Substitutions in a minibinder against a Variovorax GGDEF domain-containing protein

The surface that the binder covers is made mostly of loops, with a short stretch of strand and the edge of a helix alongside. It mixes prolines and isoleucines with acidic and uncharged polar side chains. It belongs to a GGDEF domain-containing protein from an unclassified Variovorax, and the sequence shown may be just one domain of that protein.

Target: MGLGVELVSRLAPLVQDVVITGHDRDAVGMLVFPSAQAGQRPREELTAALLRTMRAMHDEGAGSSRCPVRALVLTSPPDIDAGEITDKGYINQRAVLLRRAAEVERLHADVCDPEVVRGD

Starting binder, a 64-residue minibinder with three helices: SPLSPESARRMYRYMRRQLRRASRRGQSVEAYFEGYFLEAFAKSEEQRRLYRRFLREILRELRQ

This is the structural model for those sequences.
């Protein structure tokens, strides 16, 4: 089971999809597309689930180079007109990383960002 | 404004994958469609009509 699929499964039903970030950086992170159900609940519920899940996967010995230790919840869904969905109906991870580069930089920045959920 | 044929096909396939996953999780497919796809993706009444047509086809498939 791929890391993205495992994360979505563990975070069900609050997370629609994730895009893993930071392979070439000090730590791995993820951009999070929230589900409809997450939008109907307090954001604190999603934040707590993200933190709990990241900590659990690290405790299981998955290693920091593989498992996300930072998460940022995206505020807009995948943009079909910008190519963020492939012709097979999956998330286009490269397109998301390119178009959401500002969010990737926020996720991995050294400064404290209250919207970034940190598990480390 | 109306989606190109390619964008419509990509949207259909994305919807199908997400709604089938919702069904496997025991969620109402119709409620999921309304709360996510109509609220988040549809940018016009033309798109809402298109996505409702997609839903009908997906529901037909799920019942087979």
């Amino acid at each position: 089971m791929g890391l993205g699929v495992e994360l979505v499964s563990r975070l069900a039903p609050l997370v629609q999809d994730v895009v893993i970030t930071g392979h070439d950086r000090d730590a791995v992170g993820m951009l999070v597309f929230p589900s409809a159900q997450a939008g109907q609940r307090p954001r604190e519920e999603l934040t707590a689930a993200l933190l709990r899940t990241m900590r659990a996967m690290h405790d299981e010995g998955a290693g920091s180079s593989r498992c996300p230790v930072r998460a940022l919840v995206l505020t807009s869904p995948p943009d079909i007109d910008a190519g963020e969905i492939t012709d097979k109906g999956y998330i286009n991870q490269r397109a998301v990383l390119l178009r959401r580069a500002a969010e990737v930089e926020r996720l991995h920045a050294d400064v404290c960002d209250p919207e970034v959920v940190r598990g480390d | 404004s109306p989606l190109s044929p390619e964008s419509a096909r990509r949207m259909y396939r994305y919807m199908r994958r997400q709604l089938r996953r919702a069904s496997r999780r025991g969620q109402s497919v119709e409620a999921y469609f309304e709360g996510y796809f109509l609220e988040a993706f549809a940018k016009s009444e033309e798109q809402r009509r298109l996505y409702r047509r997609f839903l009908r086809e997906i529901l037909r498939e799920l019942r087979q």

At the start, the binder's helix 1 lies along the target's loop from Ile80 to Tyr90 and reaches its strand residue Gln16. Helix 2 meets the target's Gln16, Ala36, Pro77 and Pro78, and the binder's Lys43, in the following loop, pairs with the target's Asp81. Every structure and outcome here is a computed prediction, and none comes from a laboratory measurement. Substitutions are always in the binder, and each variant is built on and compared with the running best.

Variant 1. With Y51F, the complex is predicted to stay about as stable as before. The binder's Tyr51, in helix 3, has no steady contact with the target, and neither does the phenylalanine that replaces it. Removing a hydroxyl that the target does not use appears to matter little. The starting design remains the running best.

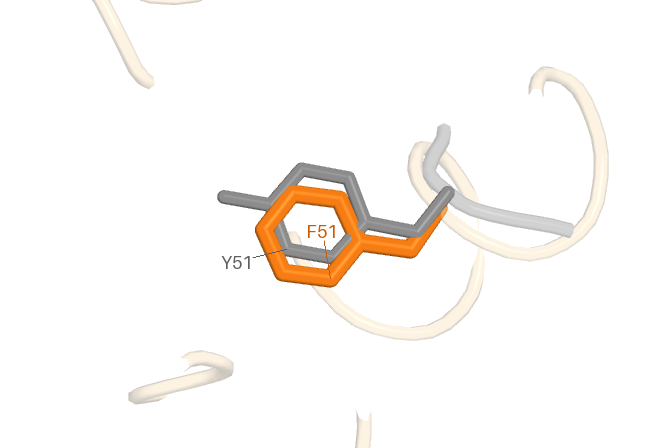
Y51F, with no target residue near enough to be drawn; in the close-ups the old side chain is gray, the new one orange and the target's residues blue. Throughout, dashed lines are the polar contacts of just the one model drawn; only those that persist from model to model count as bonds in the text.

Variant 2. Scoring Y14L with R17M suggests much poorer binding to the target. In helix 1, Tyr14 rests on the target's Ile85 and Gly89, while Arg17 lies against the target's Gly89 and Tyr90 and hydrogen-bonds to Tyr90 and the Lys88 backbone. The variant cannot be placed reliably on the target, so its contacts are unknown. An aromatic ring and a hydrogen-bond donor go together, and their effects cannot be separated here. Neither substitution is kept.

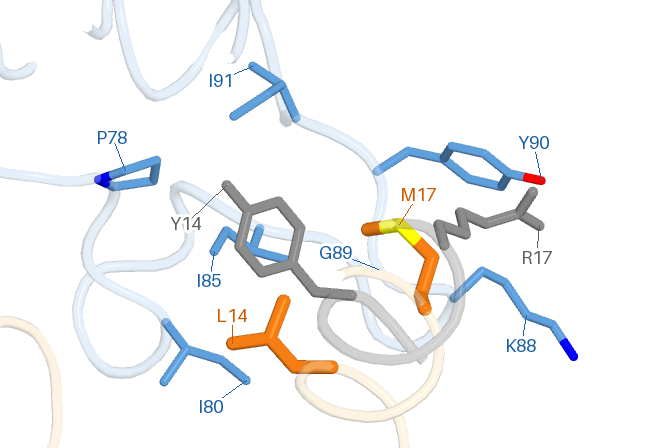
Y14L and R17M, with the target's Ile85, Lys88, Gly89 and Tyr90 among the residues drawn.

Variant 3. As a result of F41M, predicted affinity toward the target is gained. Phe41 in helix 2 sits on the target's Pro77 and Pro78, and methionine covers the same pair. Nearby, the binder's Tyr36 moves from the target's Ala36 to Pro77, and the binder's Arg17 loses its packing against the target's Gly89. A flexible hydrophobic chain may fit the proline rings better than a rigid phenyl group does, although the contacts alone do not show why. Met41 enters the running best.

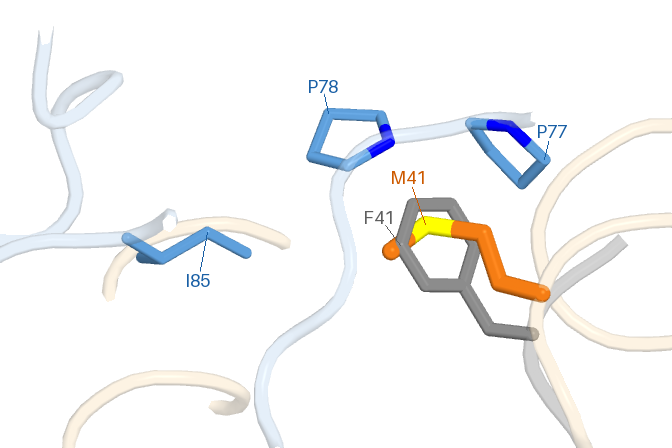
F41M beside the target's Pro77, Pro78 and Ile85.

Variant 4. Owing to E6R and Q47R, the modelled complex strengthens greatly. Neither Glu6 in helix 1 nor Gln47 in helix 3 has a steady partner on the target. Arg6 now forms a salt bridge with the target's Asp87, and Arg47 forms one with the target's Asp81. The binder's Ser7 also settles on the target's Ile80, while its Tyr32 leaves the target's Gln37. Long, positive side chains suit this acidic loop, and removing Glu6 may also relieve repulsion. The gain belongs to the pair, and both are carried forward.

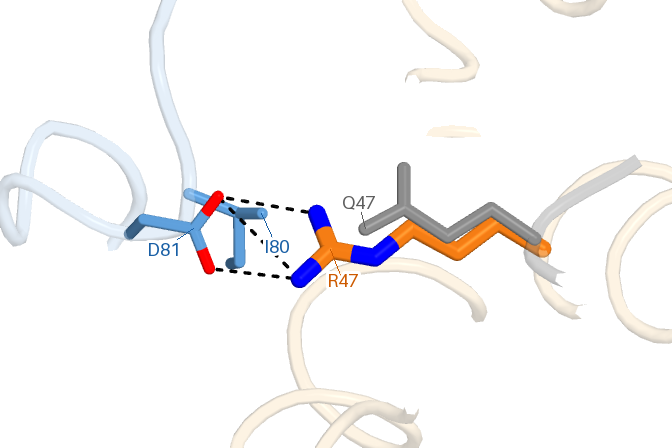
Q47R beside the target's Ile80 and Asp81.

Variant 5. Scoring Y14H with Y36L points to far weaker predicted binding. In the running best, Tyr14 covers the target's Ile85, Gly89 and Ile91. Histidine retains Ile85 and Gly89 and adds a hydrogen bond to the Gly89 backbone, but misses Ile91. Leu36 gives up the contact that Tyr36 makes with the target's Gln16, and the binder's Gln18 and Tyr32 lose their hydrogen bonds to Gln16 too. New packing elsewhere, including the binder's Met11 on the target's Ile85, evidently does not compensate. Both tyrosines stay.

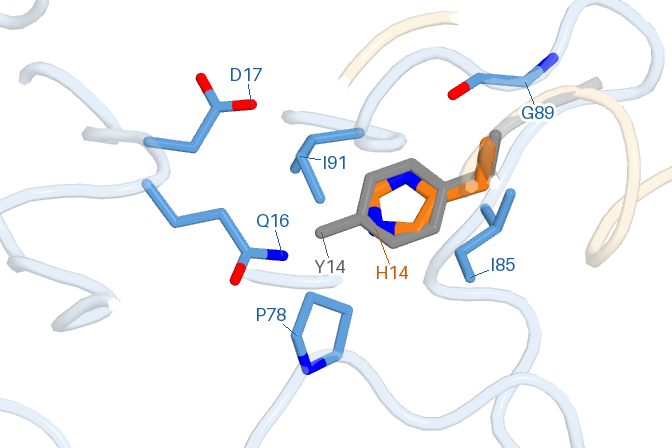
Y14H with the target's Gln16, Ile85, Gly89 and Ile91.

Variant 6. As a result of Y14A, much of the predicted affinity is lost. Alanine removes the ring that spans the target's Ile85, Gly89 and Ile91, and no dependable binding arrangement emerges. Since nothing else changes, the loss can be assigned to position 14. Glycine has no side chain, so the target probably offers room here that a broad ring fills and a methyl group cannot. The running best is unchanged.

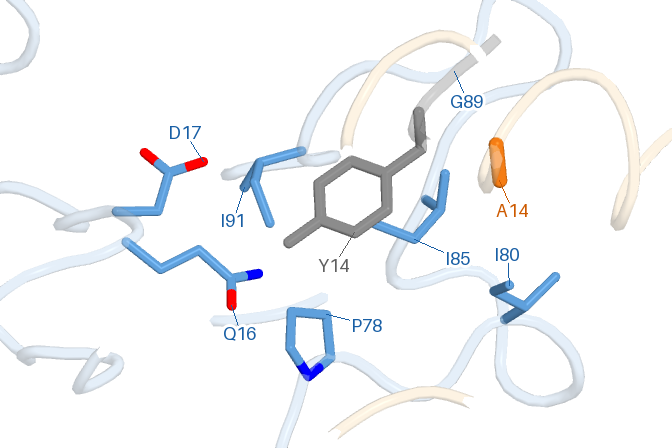
Y14A with the target's Ile85, Gly89 and Ile91 among the surrounding residues.

Variant 7. Owing to Q18N and R47H, the complex is expected to weaken. Gln18 in helix 1 lies against the target's Gln16 and hydrogen-bonds to both Gln16 and Asp17, whereas the shorter asparagine holds only the bond to Gln16. His47, shorter than arginine and mostly uncharged, loses the salt bridge to the target's Asp81. The binder's Ser7 and Tyr14 also slip off the target's Ile80 and Ile91, respectively. Either substitution could contribute, and neither is adopted.

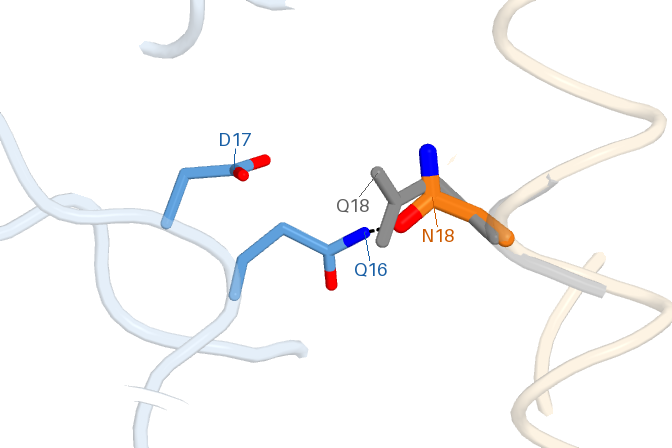
Q18N beside the target's Gln16 and Asp17.

Variant 8. Scoring Q18R with Y32K suggests poorer binding to the target. Arg18 still touches and hydrogen-bonds to the target's Gln16, but makes no bond to Asp17 despite its positive charge. In helix 2, Tyr32 both packs against and hydrogen-bonds to that same Gln16, and lysine does neither. Losing the ring is a plausible cause, though arginine may share the responsibility. The running best stands.

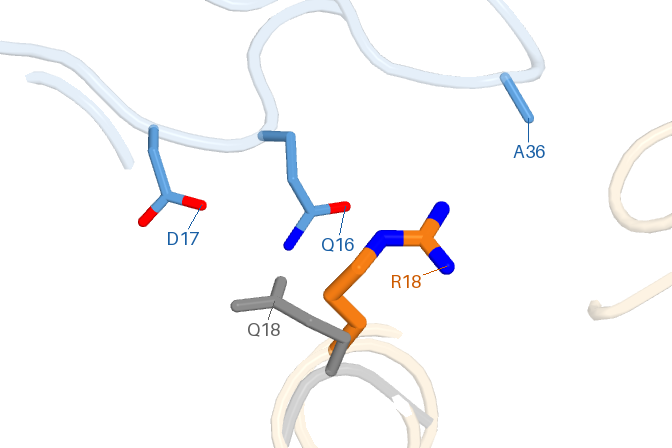
Q18R with the target's Gln16, Asp17 and Ala36.

Variant 9. With Q18N and R25Y, predicted affinity is neither gained nor lost. Asn18 keeps the packing and hydrogen bond to the target's Gln16 but drops the bond to Asp17. Tyr25, in helix 1, rests on the target's Ala12 as arginine does, and the binder's Ser7 leaves the target's Ile80. Because asparagine is tolerated here, R47H becomes the likelier cause of the decline in variant 7. The variant is not carried forward.

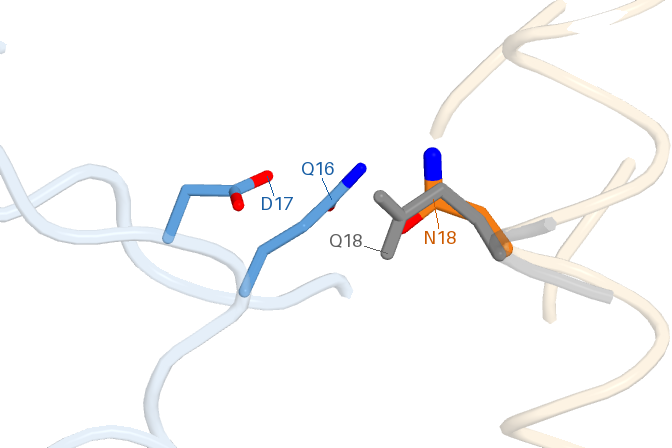
Q18N next to the target's Gln16 and Asp17.

Variant 10. Owing to L3Q and R13K, the computed complex weakens. Leu3, in the loop before helix 1, packs against the target's Ile80, which polar glutamine only grazes, and the binder's Ser7 loses Ile80 as well. Lys13 reproduces the contacts of Arg13, a hydrogen bond to the target's Asp87 backbone and packing on Lys88. The binder's Tyr14 and Tyr32 pick up contacts elsewhere. Reduced cover of Ile80 may explain the result, but lysine is not cleared. Both substitutions are dropped.

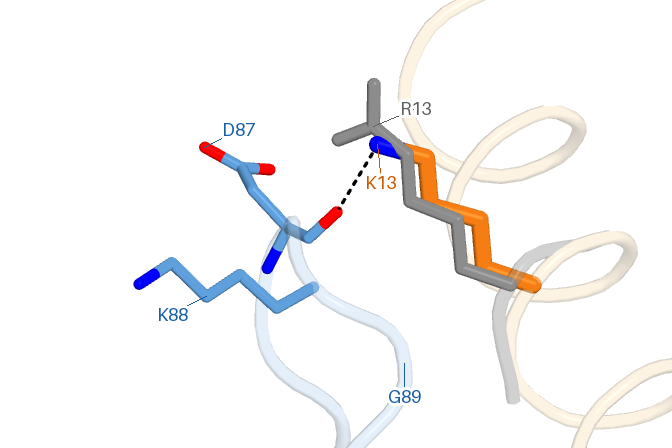
R13K with the target's Asp87, Lys88 and Gly89.

Variant 11. Scoring Y14Q with Y36K indicates much weaker predicted binding. The binder gives up the ring over the target's Ile85, Gly89 and Ile91 and the ring against the target's Gln16, and its position on the target becomes uncertain. Flexible polar chains are poor stand-ins for flat packing surfaces. Given variant 6, the change at position 14 could be enough by itself, so little is learned about position 36. The running best keeps both tyrosines.

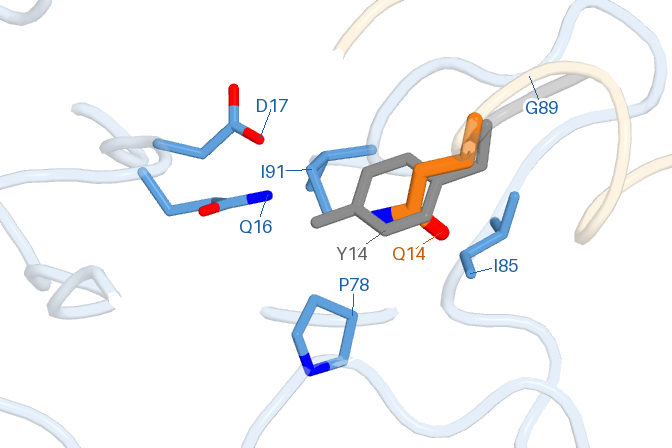
Y14Q, laid onto the earlier design's pose, with the target's Gln16, Ile85, Gly89 and Ile91.

Variant 12. As a result of R13K and K43L, predicted affinity falls. Lys13 again keeps the contacts with the target's Asp87 backbone and Lys88. Lys43 forms salt bridges with the target's Asp79 and Asp81, whereas leucine cannot pair with either and merely brushes Asp81. The lost charge is the most visible explanation. However, both variants containing Lys13 fare worse, so a cost at position 13 remains possible. Neither substitution is kept.

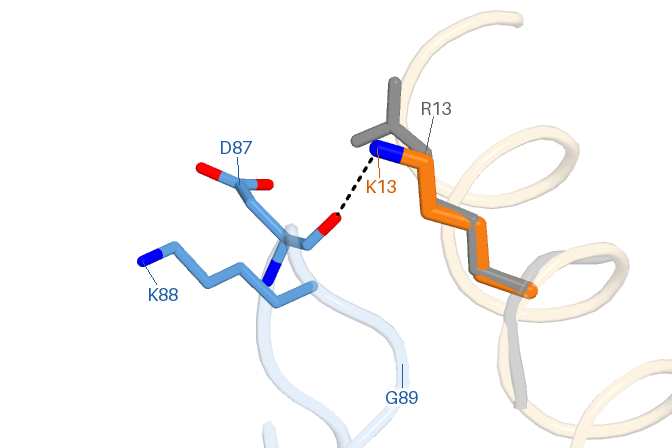
R13K beside the target's Asp87, Lys88 and Gly89.

Variant 13. Owing to R17K and Q27K, the complex is predicted to weaken. Arg17 packs against and hydrogen-bonds to the target's Tyr90. Lysine keeps the packing, adds the target's Gly89 and bonds to the Lys88 backbone instead. In the loop after helix 1, Gln27 hydrogen-bonds to the target's Gln37, while Lys27 makes only glancing contact with Gln37 and Pro13. That lost bond may matter, but the two effects are not separated. The running best stays as it is.

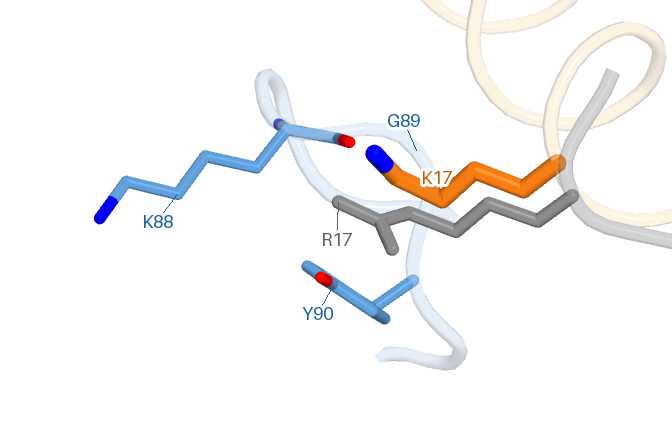
R17K with the target's Lys88, Gly89 and Tyr90.

Variant 14. Scoring R17S with Q18S suggests essentially unchanged binding. Ser17 lets go of the target's Tyr90 and hardly reaches Gly89, and Ser18 retains only a hydrogen bond to the target's Gln16. The binder's Tyr14 gains a bond to Gln16 as its Tyr32 loses packing there. The contacts do not readily explain why so much can be removed at so little cost. Arg17 seems dispensable in this setting, which directs suspicion toward Y14L in variant 2 and Q27K in variant 13. The serines are not adopted.

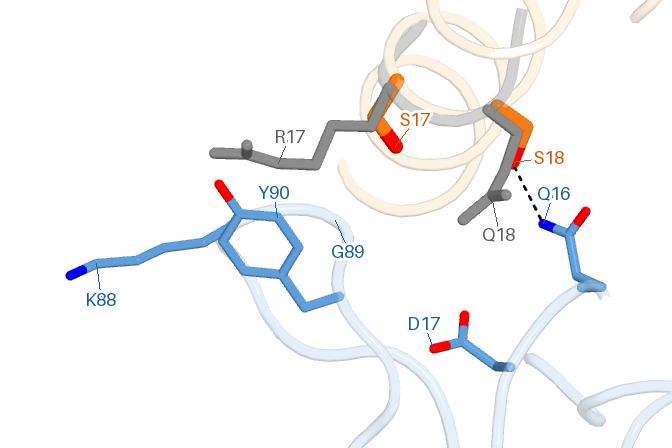
R17S and Q18S with the target's Gln16, Asp17, Lys88, Gly89 and Tyr90.

Variant 15. As a result of L3A and Y14K, predicted affinity drops sharply. Alanine trims the side chain that touches the target's Ile80, and lysine puts a charge in place of the ring over the target's Ile85, Gly89 and Ile91. No trustworthy placement of the binder is found. The result matches the other replacements of Tyr14, so any added cost of shortening Leu3 is hidden. Both substitutions are set aside.

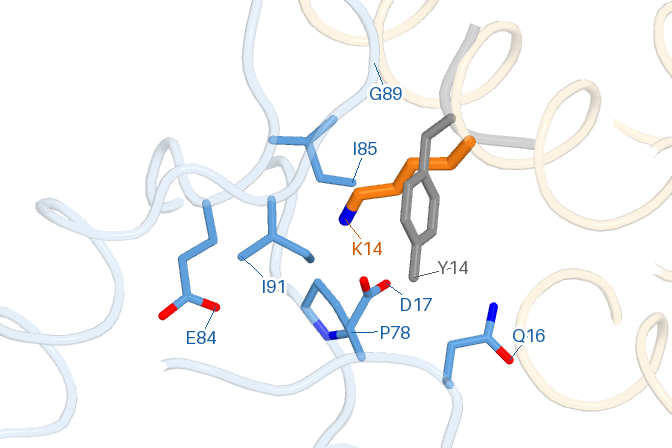
Y14K, laid onto the earlier design's pose, with the target's Glu84, Ile85, Gly89 and Ile91.

Variant 16. With R25L, the modelled complex holds about as well as before. Arg25 rests on the target's Ala12, which leucine only skims, and the binder's Tyr32 gains a contact with the target's Gln37. Since tyrosine is also accepted here in variant 9, this edge of the interface seems to need neither a charge nor a particular shape. Arg25 remains in the running best.

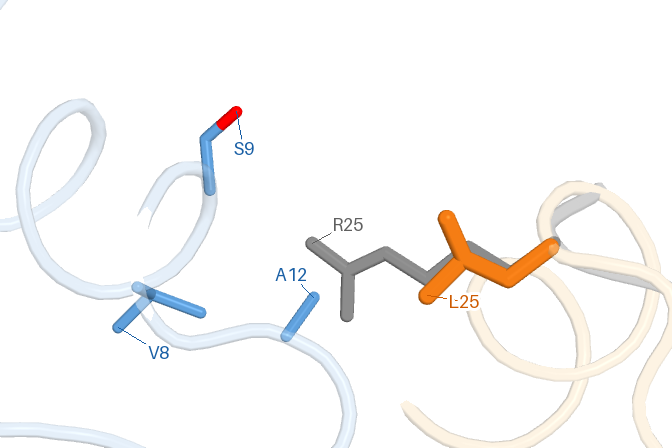
R25L with the target's Val8, Ser9 and Ala12.

Variant 17. Scoring R10L suggests far poorer binding to the target. Arg10 in helix 1 lies across the target's Ile80, Ile85, Thr86 and Asp87, donates a hydrogen bond to the Ile85 backbone and forms a salt bridge with Asp87. Leucine still touches Ile80, Thr86 and Asp87, but loses Ile85 and both polar interactions. This lone substitution implies that the site needs arginine's reach and charged tip as well as nonpolar bulk. Arg10 stays.

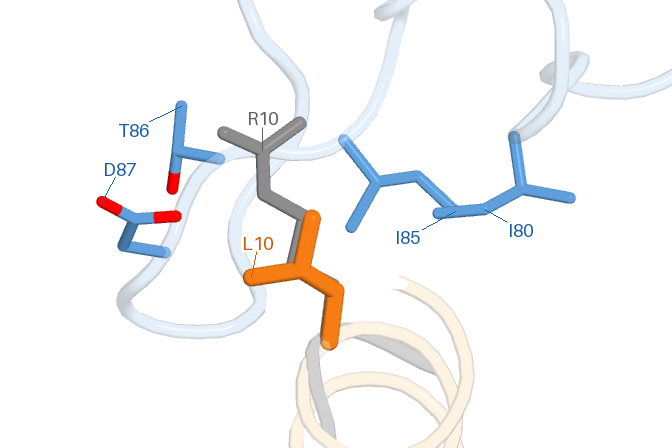
R10L with the target's Ile80, Ile85, Thr86 and Asp87.

Variant 18. As a result of S7N and Q18M, predicted affinity rises. Asn7 in helix 1 packs on the target's Ile80, as serine does. Met18 lies against the target's Gln16 and gives up glutamine's hydrogen bonds to Gln16 and Asp17. The binder's Tyr14 gains a bond to Gln16, while its Tyr32 loses packing there. Exposed hydrogen bonds compete with water, so those from position 18 may be worth little. The contacts do not clearly explain the gain, and neither substitution can claim it alone. Both join the running best.

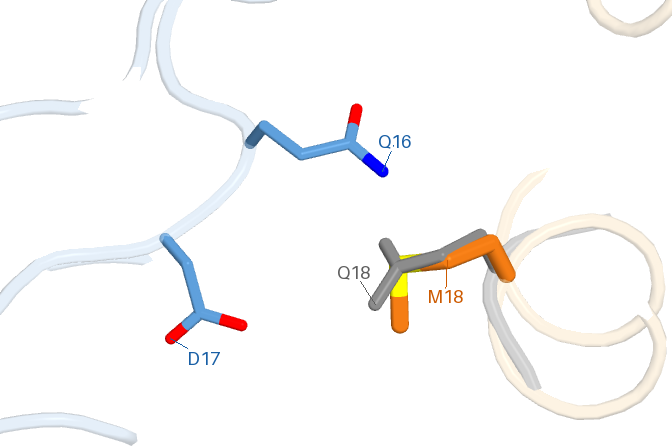
Q18M beside the target's Gln16 and Asp17.

Variant 19. With R13Q and Y32F, the complex is predicted to stay much as it is. Gln13 still packs on the target's Lys88 but loses the bond to the Asp87 backbone. Phe32, lacking a hydroxyl, trades a hydrogen bond to the target's Gln16 for packing against it. The binder's Leu3 regains the target's Ile80, while its Tyr14 and Met18 lose contacts with the target's Gln16 and its Gln27 loses the bond to Gln37. Set beside variant 8, this hints that the ring at position 32 matters more than its hydroxyl. The running best is unchanged.

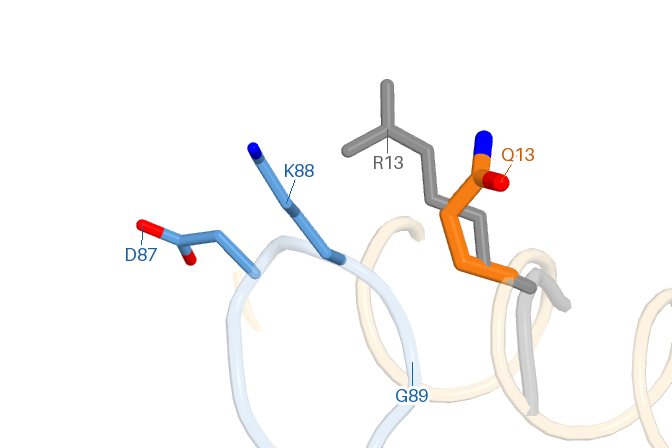
R13Q with the target's Asp87, Lys88 and Gly89.

The overall best is variant 18, which carries E6R, S7N, Q18M, F41M and Q47R. It is predicted to bind far better than the starting design, and its interface is modelled with confidence.

Final binder: SPLSPRNARRMYRYMRRMLRRASRRGQSVEAYFEGYFLEAMAKSEERRRLYRRFLREILRELRQ

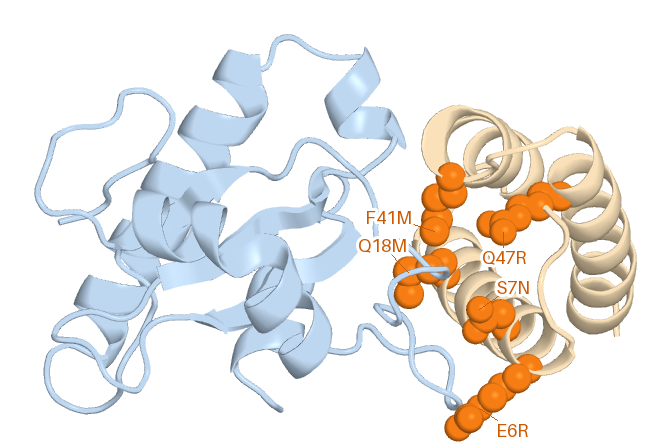
The whole final complex, with the target in pale blue, the binder in pale orange and the side chains that differ from the start as orange spheres.

The predictions favor a binder built around two helix 1 residues: a tyrosine at position 14 over the target's Ile85, Gly89 and Ile91, and an arginine at position 10 that lies along the loop and pairs with the target's Asp87. Around them, they favor long positive side chains facing the target's aspartates, with Arg6 at Asp87, Lys43 at Asp79 and Asp81, and Arg47 at Asp81. They prefer methionine to phenylalanine at position 41, against the target's Pro77 and Pro78, and they favor Asn7 and Met18 as a pair.

With less certainty, because the evidence comes from paired substitutions, the predictions support keeping the binder's Leu3 near the target's Ile80, its Gln27 near the target's Gln37, and aromatic rings at positions 32 and 36 beside the target's Gln16. Binder positions 25 and 51 look permissive, while 13, 17 and 18 accept some replacements. The changes to avoid are a smaller or non-aromatic side chain at position 14, leucine at position 10, and loss of the positive charges that face the target's acidic loop.